Designing a nanobody against a bacterial Sel1 repeat protein

The largely helical site on this bacterial Sel1 repeat family protein mixes hydrocarbon side chains with acidic, basic and neutral polar ones. A binder has to fit that uneven surface while compensating for the water it displaces from charged groups. Here the binder is a 121-residue nanobody, with three binding loops called CDR1, CDR2 and CDR3.

Target sequence: MEKKGDENPMSQTLSHQQNLVKNFLKGINFSILLAVFSFSSASFANDFDEGLEAIHGTDYKKALKILVPLASKGHAPSQYNLGVMHEWGNGVPKDYVKAMKWYRLSAKGSHKDAQNNLGAMYSKGEGTEQNFINALKWFLISAENGSEAGIKNIDIIEKRMSQEQITKARKLAREWSKKHREKEL

Starting nanobody: QVQLVESGGGVVQPGRSLRLSCAASGFSFKLLSMGWYRQAPGKQRELVARIKIVIEEINYADSVKGRFTISRDNSKNTMYLQMNSLKPEDTAVYYCAALILDSSDNARDHWGQGTQVTVSS

Predicted complex (target, then binder):
Amino acid sequence: MEKKGDENPMSQTLSHQQNLVKNFLKGINFSILLAVFSFSSASFANDFDEGLEAIHGTDYKKALKILVPLASKGHAPSQYNLGVMHEWGNGVPKDYVKAMKWYRLSAKGSHKDAQNNLGAMYSKGEGTEQNFINALKWFLISAENGSEAGIKNIDIIEKRMSQEQITKARKLAREWSKKHREKEL
Amino acid sequence: QVQLVESGGGVVQPGRSLRLSCAASGFSFKLLSMGWYRQAPGKQRELVARIKIVIEEINYADSVKGRFTISRDNSKNTMYLQMNSLKPEDTAVYYCAALILDSSDNARDHWGQGTQVTVSS
């Protein structure tokens, strides 16, 4: 299953690190403006950027010092990155259960890469029992939010599922969407 | 180039019907959702109806439920809004919108020019 942050960010190639930064920046241009004004002050955006810089510089103690408070306040991108750090053991012991807990929080905040990675963990049984229905549910949610990895993972996992299982996963994704839908303008 | 072209607006009496159309073209990547939004004078733009294509979900604003129906053409990329039992409160510019994935995790909103719907006695 393809997963955002599938490779260890600290041991990954330069192109993977560039893709992580590129995806963050592209997703942030409009969202930073709205998130800063509607969610928190501009200092949260500056703190998050500093936390990412610390990760890329492999200063994991500094990254944790910055990202944990942001994640505790509900900042979905910080929660996603803590999930990745626990999944790979960057600055913390590798722990799939903790990684999944952080991904769940980030996914509830509509973070598409966390939603995809949560689905991937269900598909592999990492931090939870393997569950293809929940995996497909989260891949569908992630794809609807514009995740290319989510779209690819739908195609992969459906080949391993019955039509009845696929129908159930899609129903669960719609139910989640209705419960967690933000109003659009 | 992505293009969204609305049609079907006009002036009608209360209680009558209109059907809006939106033709989408000019994209080579995945269409994730399509919807109708409206903006009345002095008000903020609001969602009227939306189809989320990936999860196959349709949503309506509470104010239009039971009166408006959104649908897509089977041949793709044309969306309709059937507006029945129109009220003066439905008077607005109606905009077609689409969320389209273009490449590596870049999904962008696209908007049409809008079509005026006026409901007056």
């Amino acid at each position: 299953m393809e997963k955002k942050g599938d490779e260890n960010p600290m041991s990954q190639t330069l192109s993977h690190q560039q893709n992580l930064v590129k995806n963050f920046l592209k997703g942030i241009n409009f969202s930073i403006l709205l998130a800063v004004f509607s969610f928190s002050s501009a200092s949260f955006a500056n703190d998050f950027d500093e936390g990412l810089e610390a990760i890329h510089g492999t200063d994991y103690k500094k990254a944790l010092k910055i990202l944990v408070p942001l994640a505790s306040k509900g900042h979905a991108p910080s929660q996603y990155n803590l999930g990745v750090m626990h999944e790979w053991g960057n600055g913390v012991p590798k722990d799939y259960v903790k990684a999944m807990k952080w991904y769940r929080l980030s996914a509830k905040g509509s973070h598409k890469d966390a939603q995809n990675n949560l689905g991937a963990m269900y598909s592999k049984g990492e931090g939870t029992e393997q569950n293809f229905i929940n995996a497909l549910k989260w891949f569908l949610i992630s794809a609807e939010n514009g995740s290319e990895a989510g779209i690819k993972n739908i195609d992969i996992i459906e080949k391993r599922m019955s039509q009845e299982q696929i129908t159930k996963a899609r129903k669960l994704a719609r139910e989640w969407s209705k419960k967690h839908r933000e109003k659009e303008l | 180039q992505v293009q969204l072209v609305e049609s079907g607006g006009g002036v009608v009496q209360p209680g009558r019907s209109l059907r809006l159309s939106c033709a989408a073209s000019g994209f080579s990547f995945k269409l994730l959702s399509m919807g109708w939004y409206r903006q009345a004078p002095g008000k903020q733009r609001e969602l009227v109806a939306r189809i989320k294509i990936v999860i196959e979900e349709i949503n309506y604003a509470d104010s239009v439920k039971g009166r408006f129906t959104i649908s897509r053409d089977n041949s793709k990329n044309t969306m309709y809004l059937q507006m029945n039992s129109l009220k003066p409160e439905d008077t607005a510019v109606y905009y077609c919108a689409a969320l389209i994935l273009d490449s590596s995790d870049n999904a962008r909103d696209h908007w049409g020019q809008g079509t005026q719907v006026t409901v007056s006695s």

Every verdict on binding, like every structure described, comes from computation rather than measurement. All mutations are in the nanobody, and each design is made from the running best and compared with it. Residues numbered above 121 belong to the target.

Problem. What does V54F, in CDR2, do to the starting design?

Solution. Predicted affinity rises, and this design becomes the running best. Val54 rests against target Glu144 and makes backbone hydrogen bonds to Glu144 and Arg170. Phe54 keeps those bonds and reaches target Ala143, Ile151 and Ile154, although both it and binder Ile55 give up packing against Glu144. The larger ring probably covers a hydrophobic patch that valine cannot span.

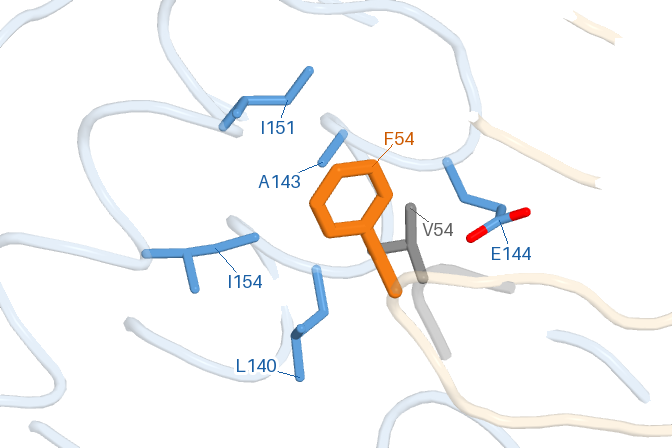
V54F, with the old side chain gray, the new one orange, and target residues including Ala143, Ile151 and Ile154 blue. In every panel, a dashed line is a polar contact in that particular model; the text goes by what most predictions agree on, which may be fewer bonds.

Problem. L32I moves a side-chain branch in CDR1. Does that matter?

Solution. The design scores above the running best and replaces it. Leu32 only grazes target Ala143, Glu144 and Gly146, whereas Ile32 packs against Glu144. Binder Phe54 and Ile55 also settle onto Glu144, while Leu101 leaves target Gly146. Branching nearer the backbone may help CDR1 and CDR2 fit around the glutamate.

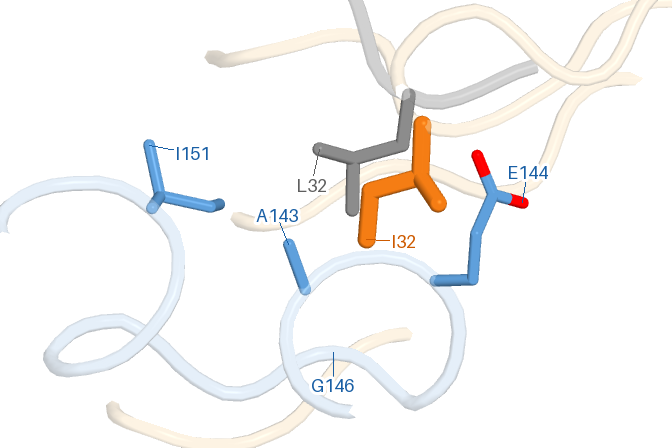
L32I beside target Ala143, Glu144, Gly146 and Ile151.

Problem. How do K52Q and E56R fare together in CDR2?

Solution. Predicted affinity falls sharply, and neither is kept. Lys52 lies against target Glu144 and hydrogen-bonds to Ser177, though it sits near the like-charged Arg181. Gln52 only hydrogen-bonds to Glu144. Glu56 forms a salt bridge with target Arg170, where Arg56 sets positive against positive. That reversal is a plausible cause, but the two mutations are not separated.

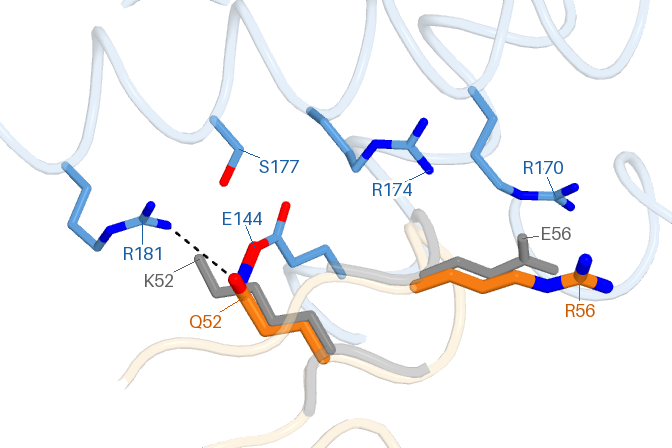
K52Q and E56R with target Glu144, Arg170, Ser177 and Arg181.

Problem. What follows from S103V in CDR3?

Solution. It scores below the running best, so serine stays. Neither side chain holds a lasting contact with the target, but binder Lys30 loses its packing against target Ile151. The local contacts do not explain the result.

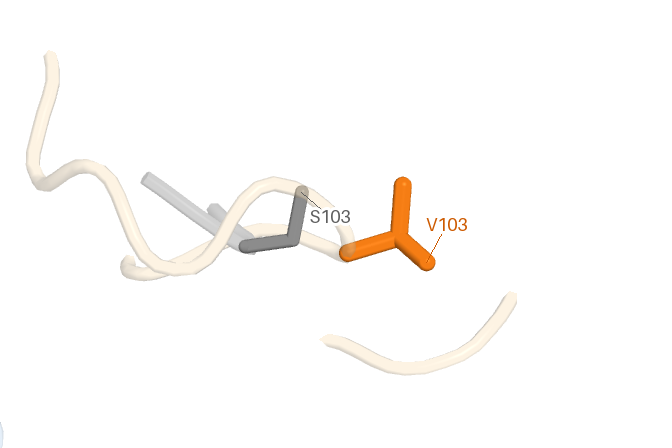
S103V, with no target residue near enough to draw.

Problem. F54H exchanges one CDR2 ring for another. How does the design compare?

Solution. It scores far below the running best and is set aside. Phe54 touches target Ala143, Glu144, Ile151 and Ile154, but the histidine design cannot be placed reliably on the target. A smaller, more polar ring presumably suits this patch poorly.

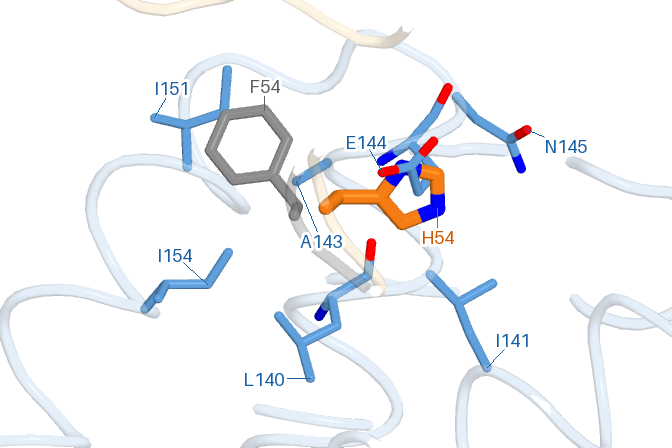
F54H laid onto the earlier pose, near target Ala143, Glu144, Ile151 and Ile154.

Problem. What is the effect of I55E, next along CDR2?

Solution. Predicted affinity falls steeply, and isoleucine stays. Ile55 packs against target Leu140, Glu144 and Arg174, with backbone hydrogen bonds to the last two. The mutant has no dependable binding geometry. Glutamate probably sacrifices hydrophobic contact while bringing negative charge close to Glu144.

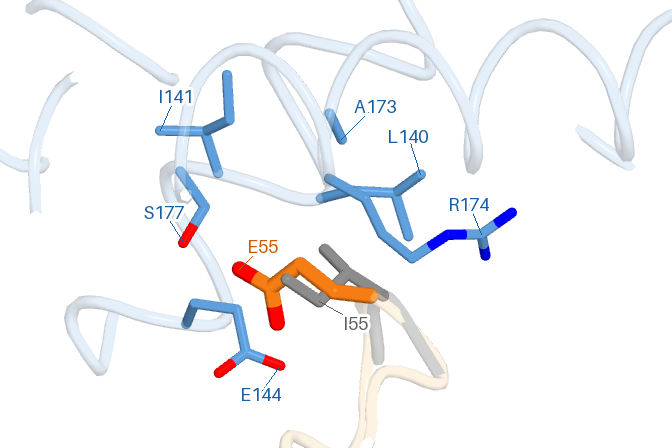
I55E laid onto the earlier pose, near target Leu140, Glu144 and Arg174.

Problem. F54Y adds a hydroxyl to the CDR2 ring. What happens?

Solution. Predicted affinity is about unchanged, and the running best retains Phe54. Tyr54 covers the same target Ala143, Ile151 and Ile154 and preserves the backbone hydrogen bonds. Its packing against Glu144 lapses, while binder Ala107 meets target Gly146. The patch appears to accept either six-membered ring.

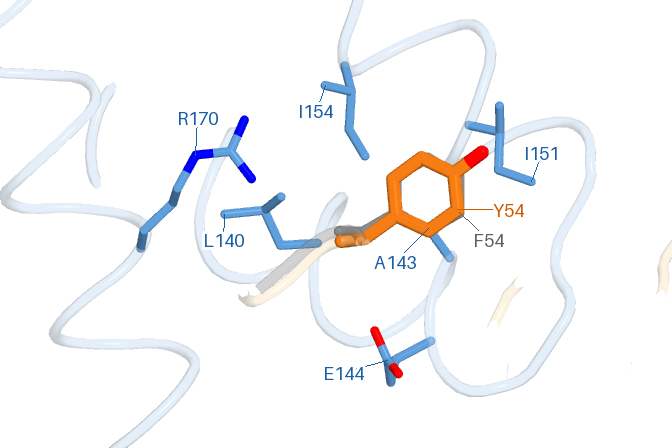
F54Y among target Ala143, Glu144, Ile151, Ile154 and Arg170.

Problem. Where does a design with I53L in CDR2 and L99F in CDR3 rank?

Solution. It scores above the running best, and both mutations carry forward. Ile53 and Leu99 each only brush target Glu144. Leu53 now makes a backbone hydrogen bond to it, and Phe99 lies over target Asn145 and Gly146. Binder Glu57 also gains a hydrogen bond to Ser177, and Ala107 a contact with Gly146. Glycine leaves backbone accessible to a flat ring, which may help, but neither mutation can be credited alone.

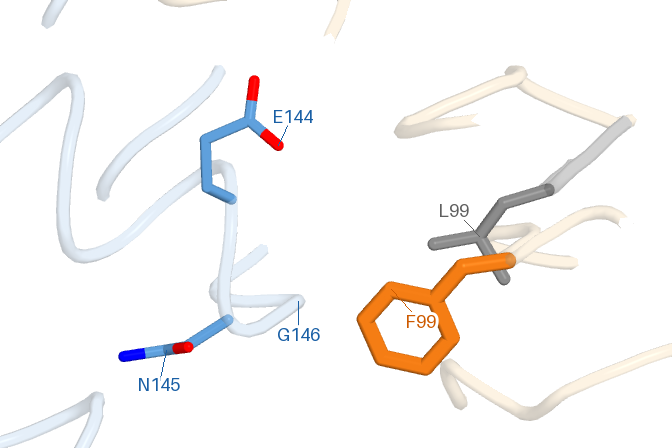
L99F beside target Glu144, Asn145 and Gly146.

Problem. What comes of combining F54S in CDR2 with S104A in CDR3?

Solution. Predicted affinity falls a long way, and both are dropped. No trustworthy pose emerges. In the running best, Ser104 has no stable target contact, while Phe54 covers the hydrophobic patch. Losing the ring is therefore the likelier cause, although this pair does not prove it.

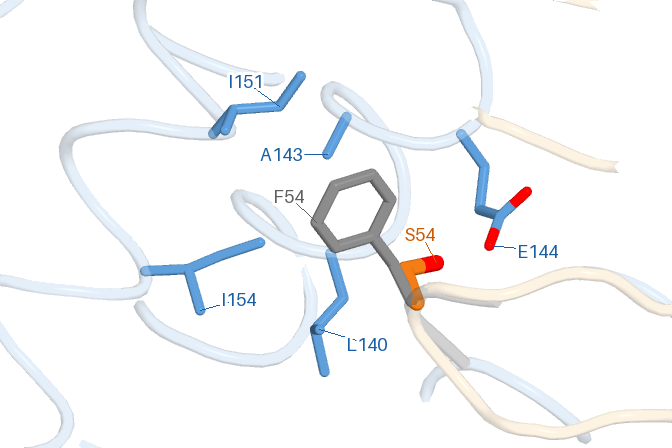
F54S laid onto the earlier pose, near target Ala143, Ile151 and Ile154.

Problem. I32L returns leucine to CDR1. How does it fare in the present background?

Solution. The design scores below the running best, so Ile32 remains. Its packing against target Glu144 gives way to glancing contacts. Binder Phe54 and Ile55 also stop packing there, and Phe99 leaves target Gly146. This largely mirrors L32I and suggests that isoleucine supports neighbouring contacts as well as its own.

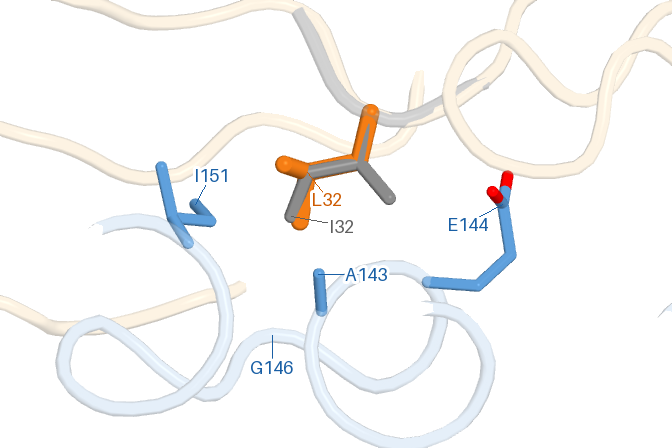
I32L, with the old binder laid onto the new pose, near target Ala143, Glu144 and Gly146.

Problem. How do E56K in CDR2 and A107L in CDR3 change the prediction?

Solution. The pair scores far below the running best and is discarded. Glu56 lies against target Arg170 and Ala107 against target Gly146, but the mutant's placement is too uncertain to assign contacts. Lysine could repel the arginine, leucine could crowd a close fit, or both could contribute.

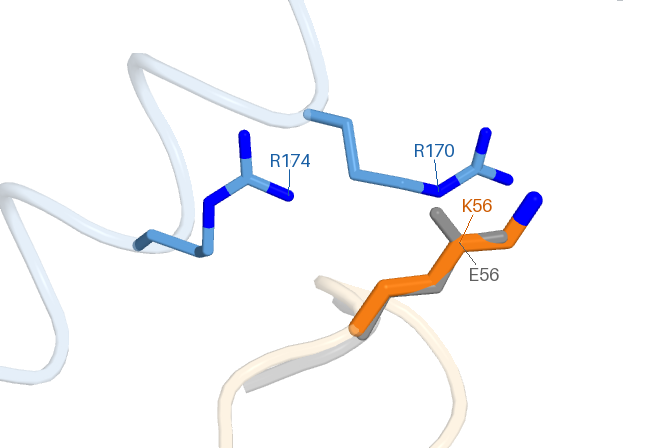
E56K laid onto the earlier pose, near target Arg170 and Arg174.

Problem. What happens when F54Y comes with D105G in CDR3?

Solution. Predicted affinity rises, making this the running best. Tyr54 retains the hydrophobic patch and backbone bonds, though it and Ile55 stop packing against target Glu144, and binder Lys30 leaves Ile151. Asp105 presses against the like-charged target Glu148, which Gly105 scarcely reaches. Since F54Y alone is neutral in an earlier background, relief of that repulsion is the likelier source of the gain.

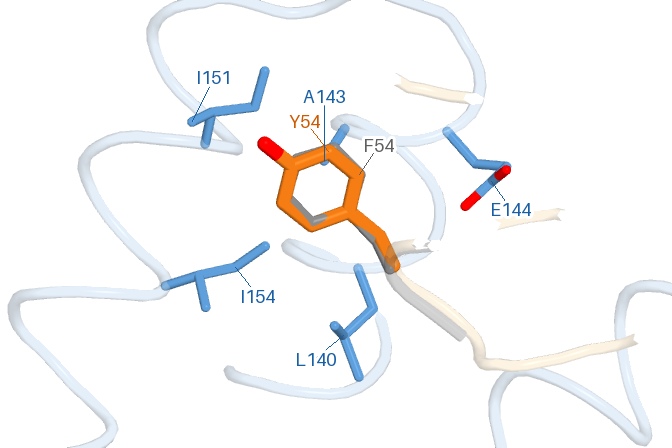
F54Y with target Leu140, Ala143, Glu144, Ile151 and Ile154.

Problem. Consider M34P in CDR1 with D109Q in CDR3. What is the result?

Solution. There is a large fall in predicted affinity, and neither is adopted. Neither position contacts the target steadily, before or after. Elsewhere, binder Ile32 gains target Gly146 as Phe99 loses it, Ser33 hydrogen-bonds to Glu144, and Arg50 forms a salt bridge with Glu184. These shifts do not explain the loss. Proline might distort the backbone supporting CDR1, but its effect is not isolated.

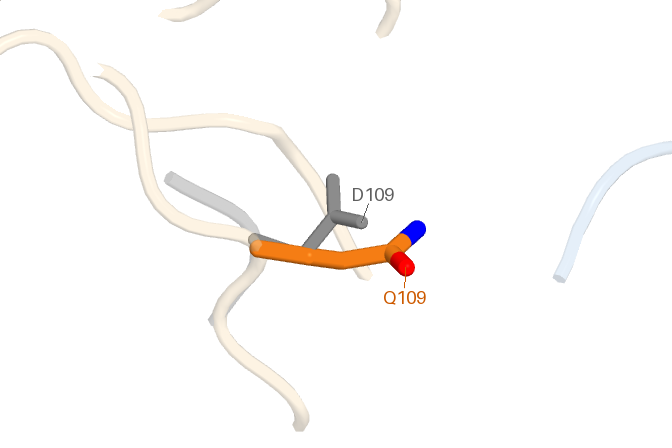
D109Q, with the old binder laid onto the new pose and no target residue near enough to draw.

Problem. How does I32L in CDR1 perform alongside A107V in CDR3?

Solution. The design scores far below the running best, which stands. Ile32 packs against target Glu144 and Ala107 against Gly146, whereas their replacements only skim the surface. Binder Phe99 loses Asn145 and Gly146, and Lys52 its bond to Ser177, although Ile55 and Leu101 gain contacts. I32L alone costs less in an earlier background, hinting that valine's bulk adds to the damage.

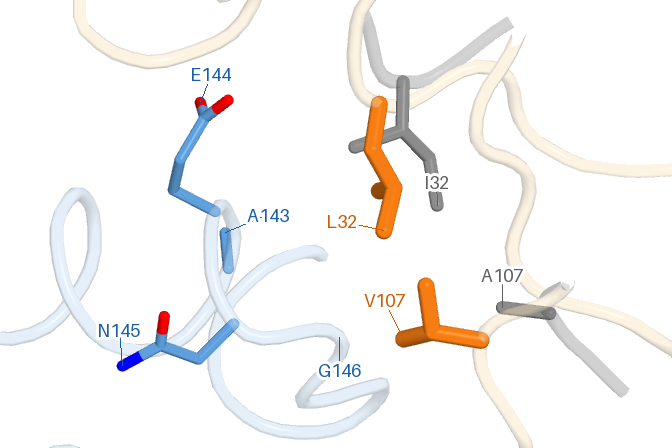
I32L and A107V, with the old binder laid onto the new pose, near target Glu144, Asn145 and Gly146.

Problem. What do K52Q and I55E do together in CDR2?

Solution. Predicted affinity falls heavily, and the pair is rejected. Lys52 engages target Glu144 and Ser177, and Ile55 sits against Leu140, Ala173 and Arg174. The mutant yields no reliable complex. I55E alone behaves similarly and may suffice, leaving the role of K52Q unresolved.

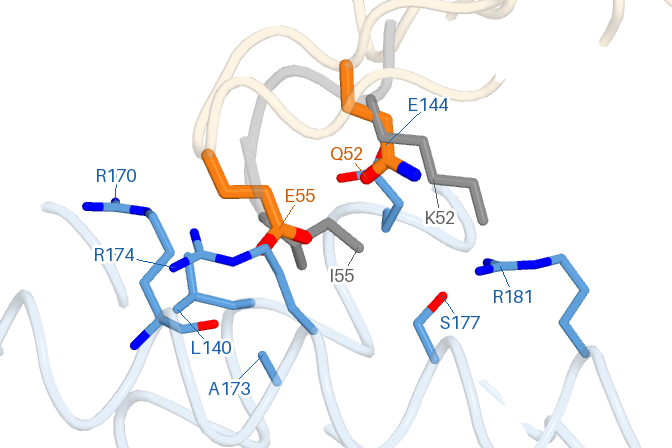
I55E and K52Q laid onto the earlier pose, near target Leu140, Glu144, Arg174 and Ser177.

Problem. L101Y puts another aromatic ring in CDR3. How does it score?

Solution. It scores far below the running best, so leucine stays. Leu101 rests on target Glu148. Tyr101 instead occupies Asn145 and Gly146, while binder Phe99 loses both and Ala107 loses Gly146. The new ring seems to compete for a surface its neighbours already cover.

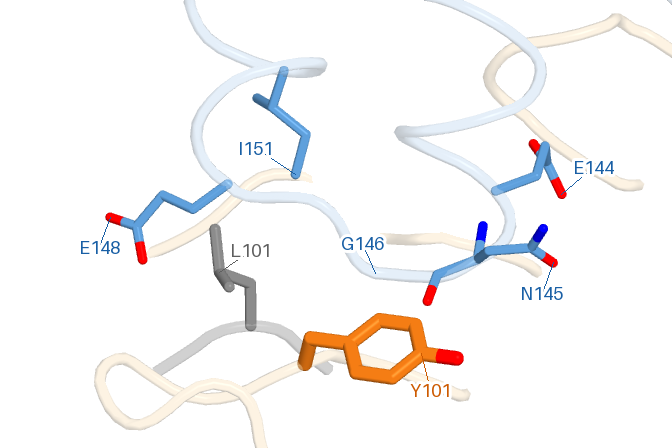
L101Y beside target Asn145, Gly146 and Glu148.

Problem. What is the outcome of Y54V with E56G, both in CDR2?

Solution. Predicted affinity falls, and neither is retained. Val54 keeps the backbone bonds and touches target Leu140, Ala143 and Glu144, but misses Ile151 and Ile154. Gly56 gives up the salt bridge to Arg170, and binder Glu57 shifts its packing from Arg174 to Lys178. Both mutations plausibly contribute, in unknown shares.

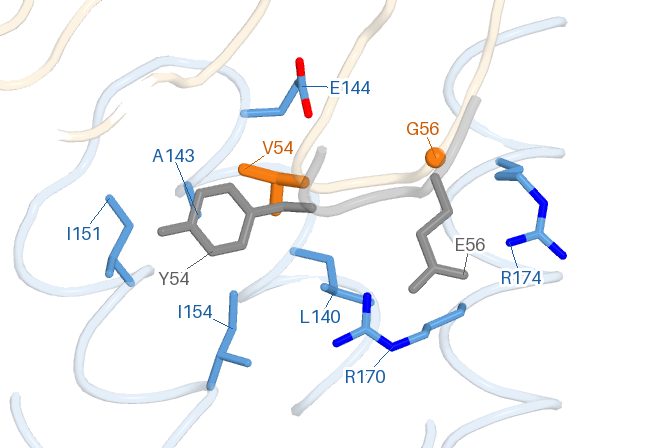
Y54V and E56G with target Ala143, Ile151, Ile154 and Arg170.

The best design overall carries L32I, I53L, V54Y, L99F and D105G. It scores far above the start, and its interface is modelled with confidence.

Final nanobody: QVQLVESGGGVVQPGRSLRLSCAASGFSFKLISMGWYRQAPGKQRELVARIKLYIEEINYADSVKGRFTISRDNSKNTMYLQMNSLKPEDTAVYYCAAFILDSSGNARDHWGQGTQVTVSS

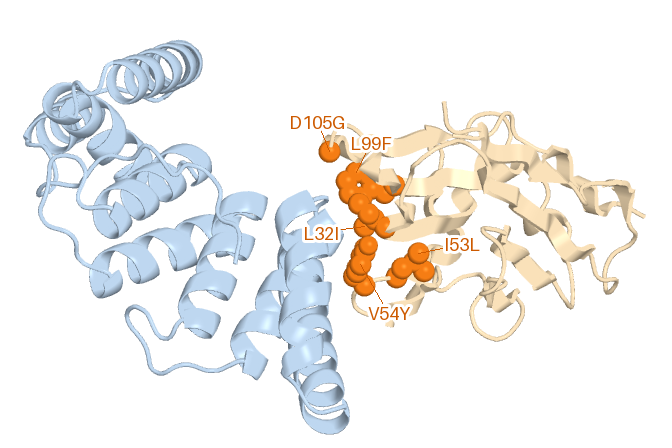
The final complex, with the target pale blue, the binder pale orange, and side chains that differ from the start as orange spheres.

The predictions favor an interface centred on CDR2. Binder position 54 wants phenylalanine or tyrosine over target Ala143, Ile151 and Ile154, and position 55 a hydrophobic side chain such as isoleucine against Leu140, Ala173 and Arg174. Both add backbone hydrogen bonds. Around them, the best design pairs binder Glu56 with target Arg170, Glu57 with Arg181, and Lys52 with Glu144 and Ser177, although none of these is tested alone.

In the other loops, the predictions favor binder Ile32 against target Glu144. With less certainty, they favor an aromatic ring at 99 and a small residue at 107 over Gly146, and no acid at 105 beside Glu148. They argue against histidine or small side chains at 54, glutamate at 55, leucine at 32 and tyrosine in place of Leu101. Judging from paired mutations only, positive charge at 56 and proline at 34 are also best avoided.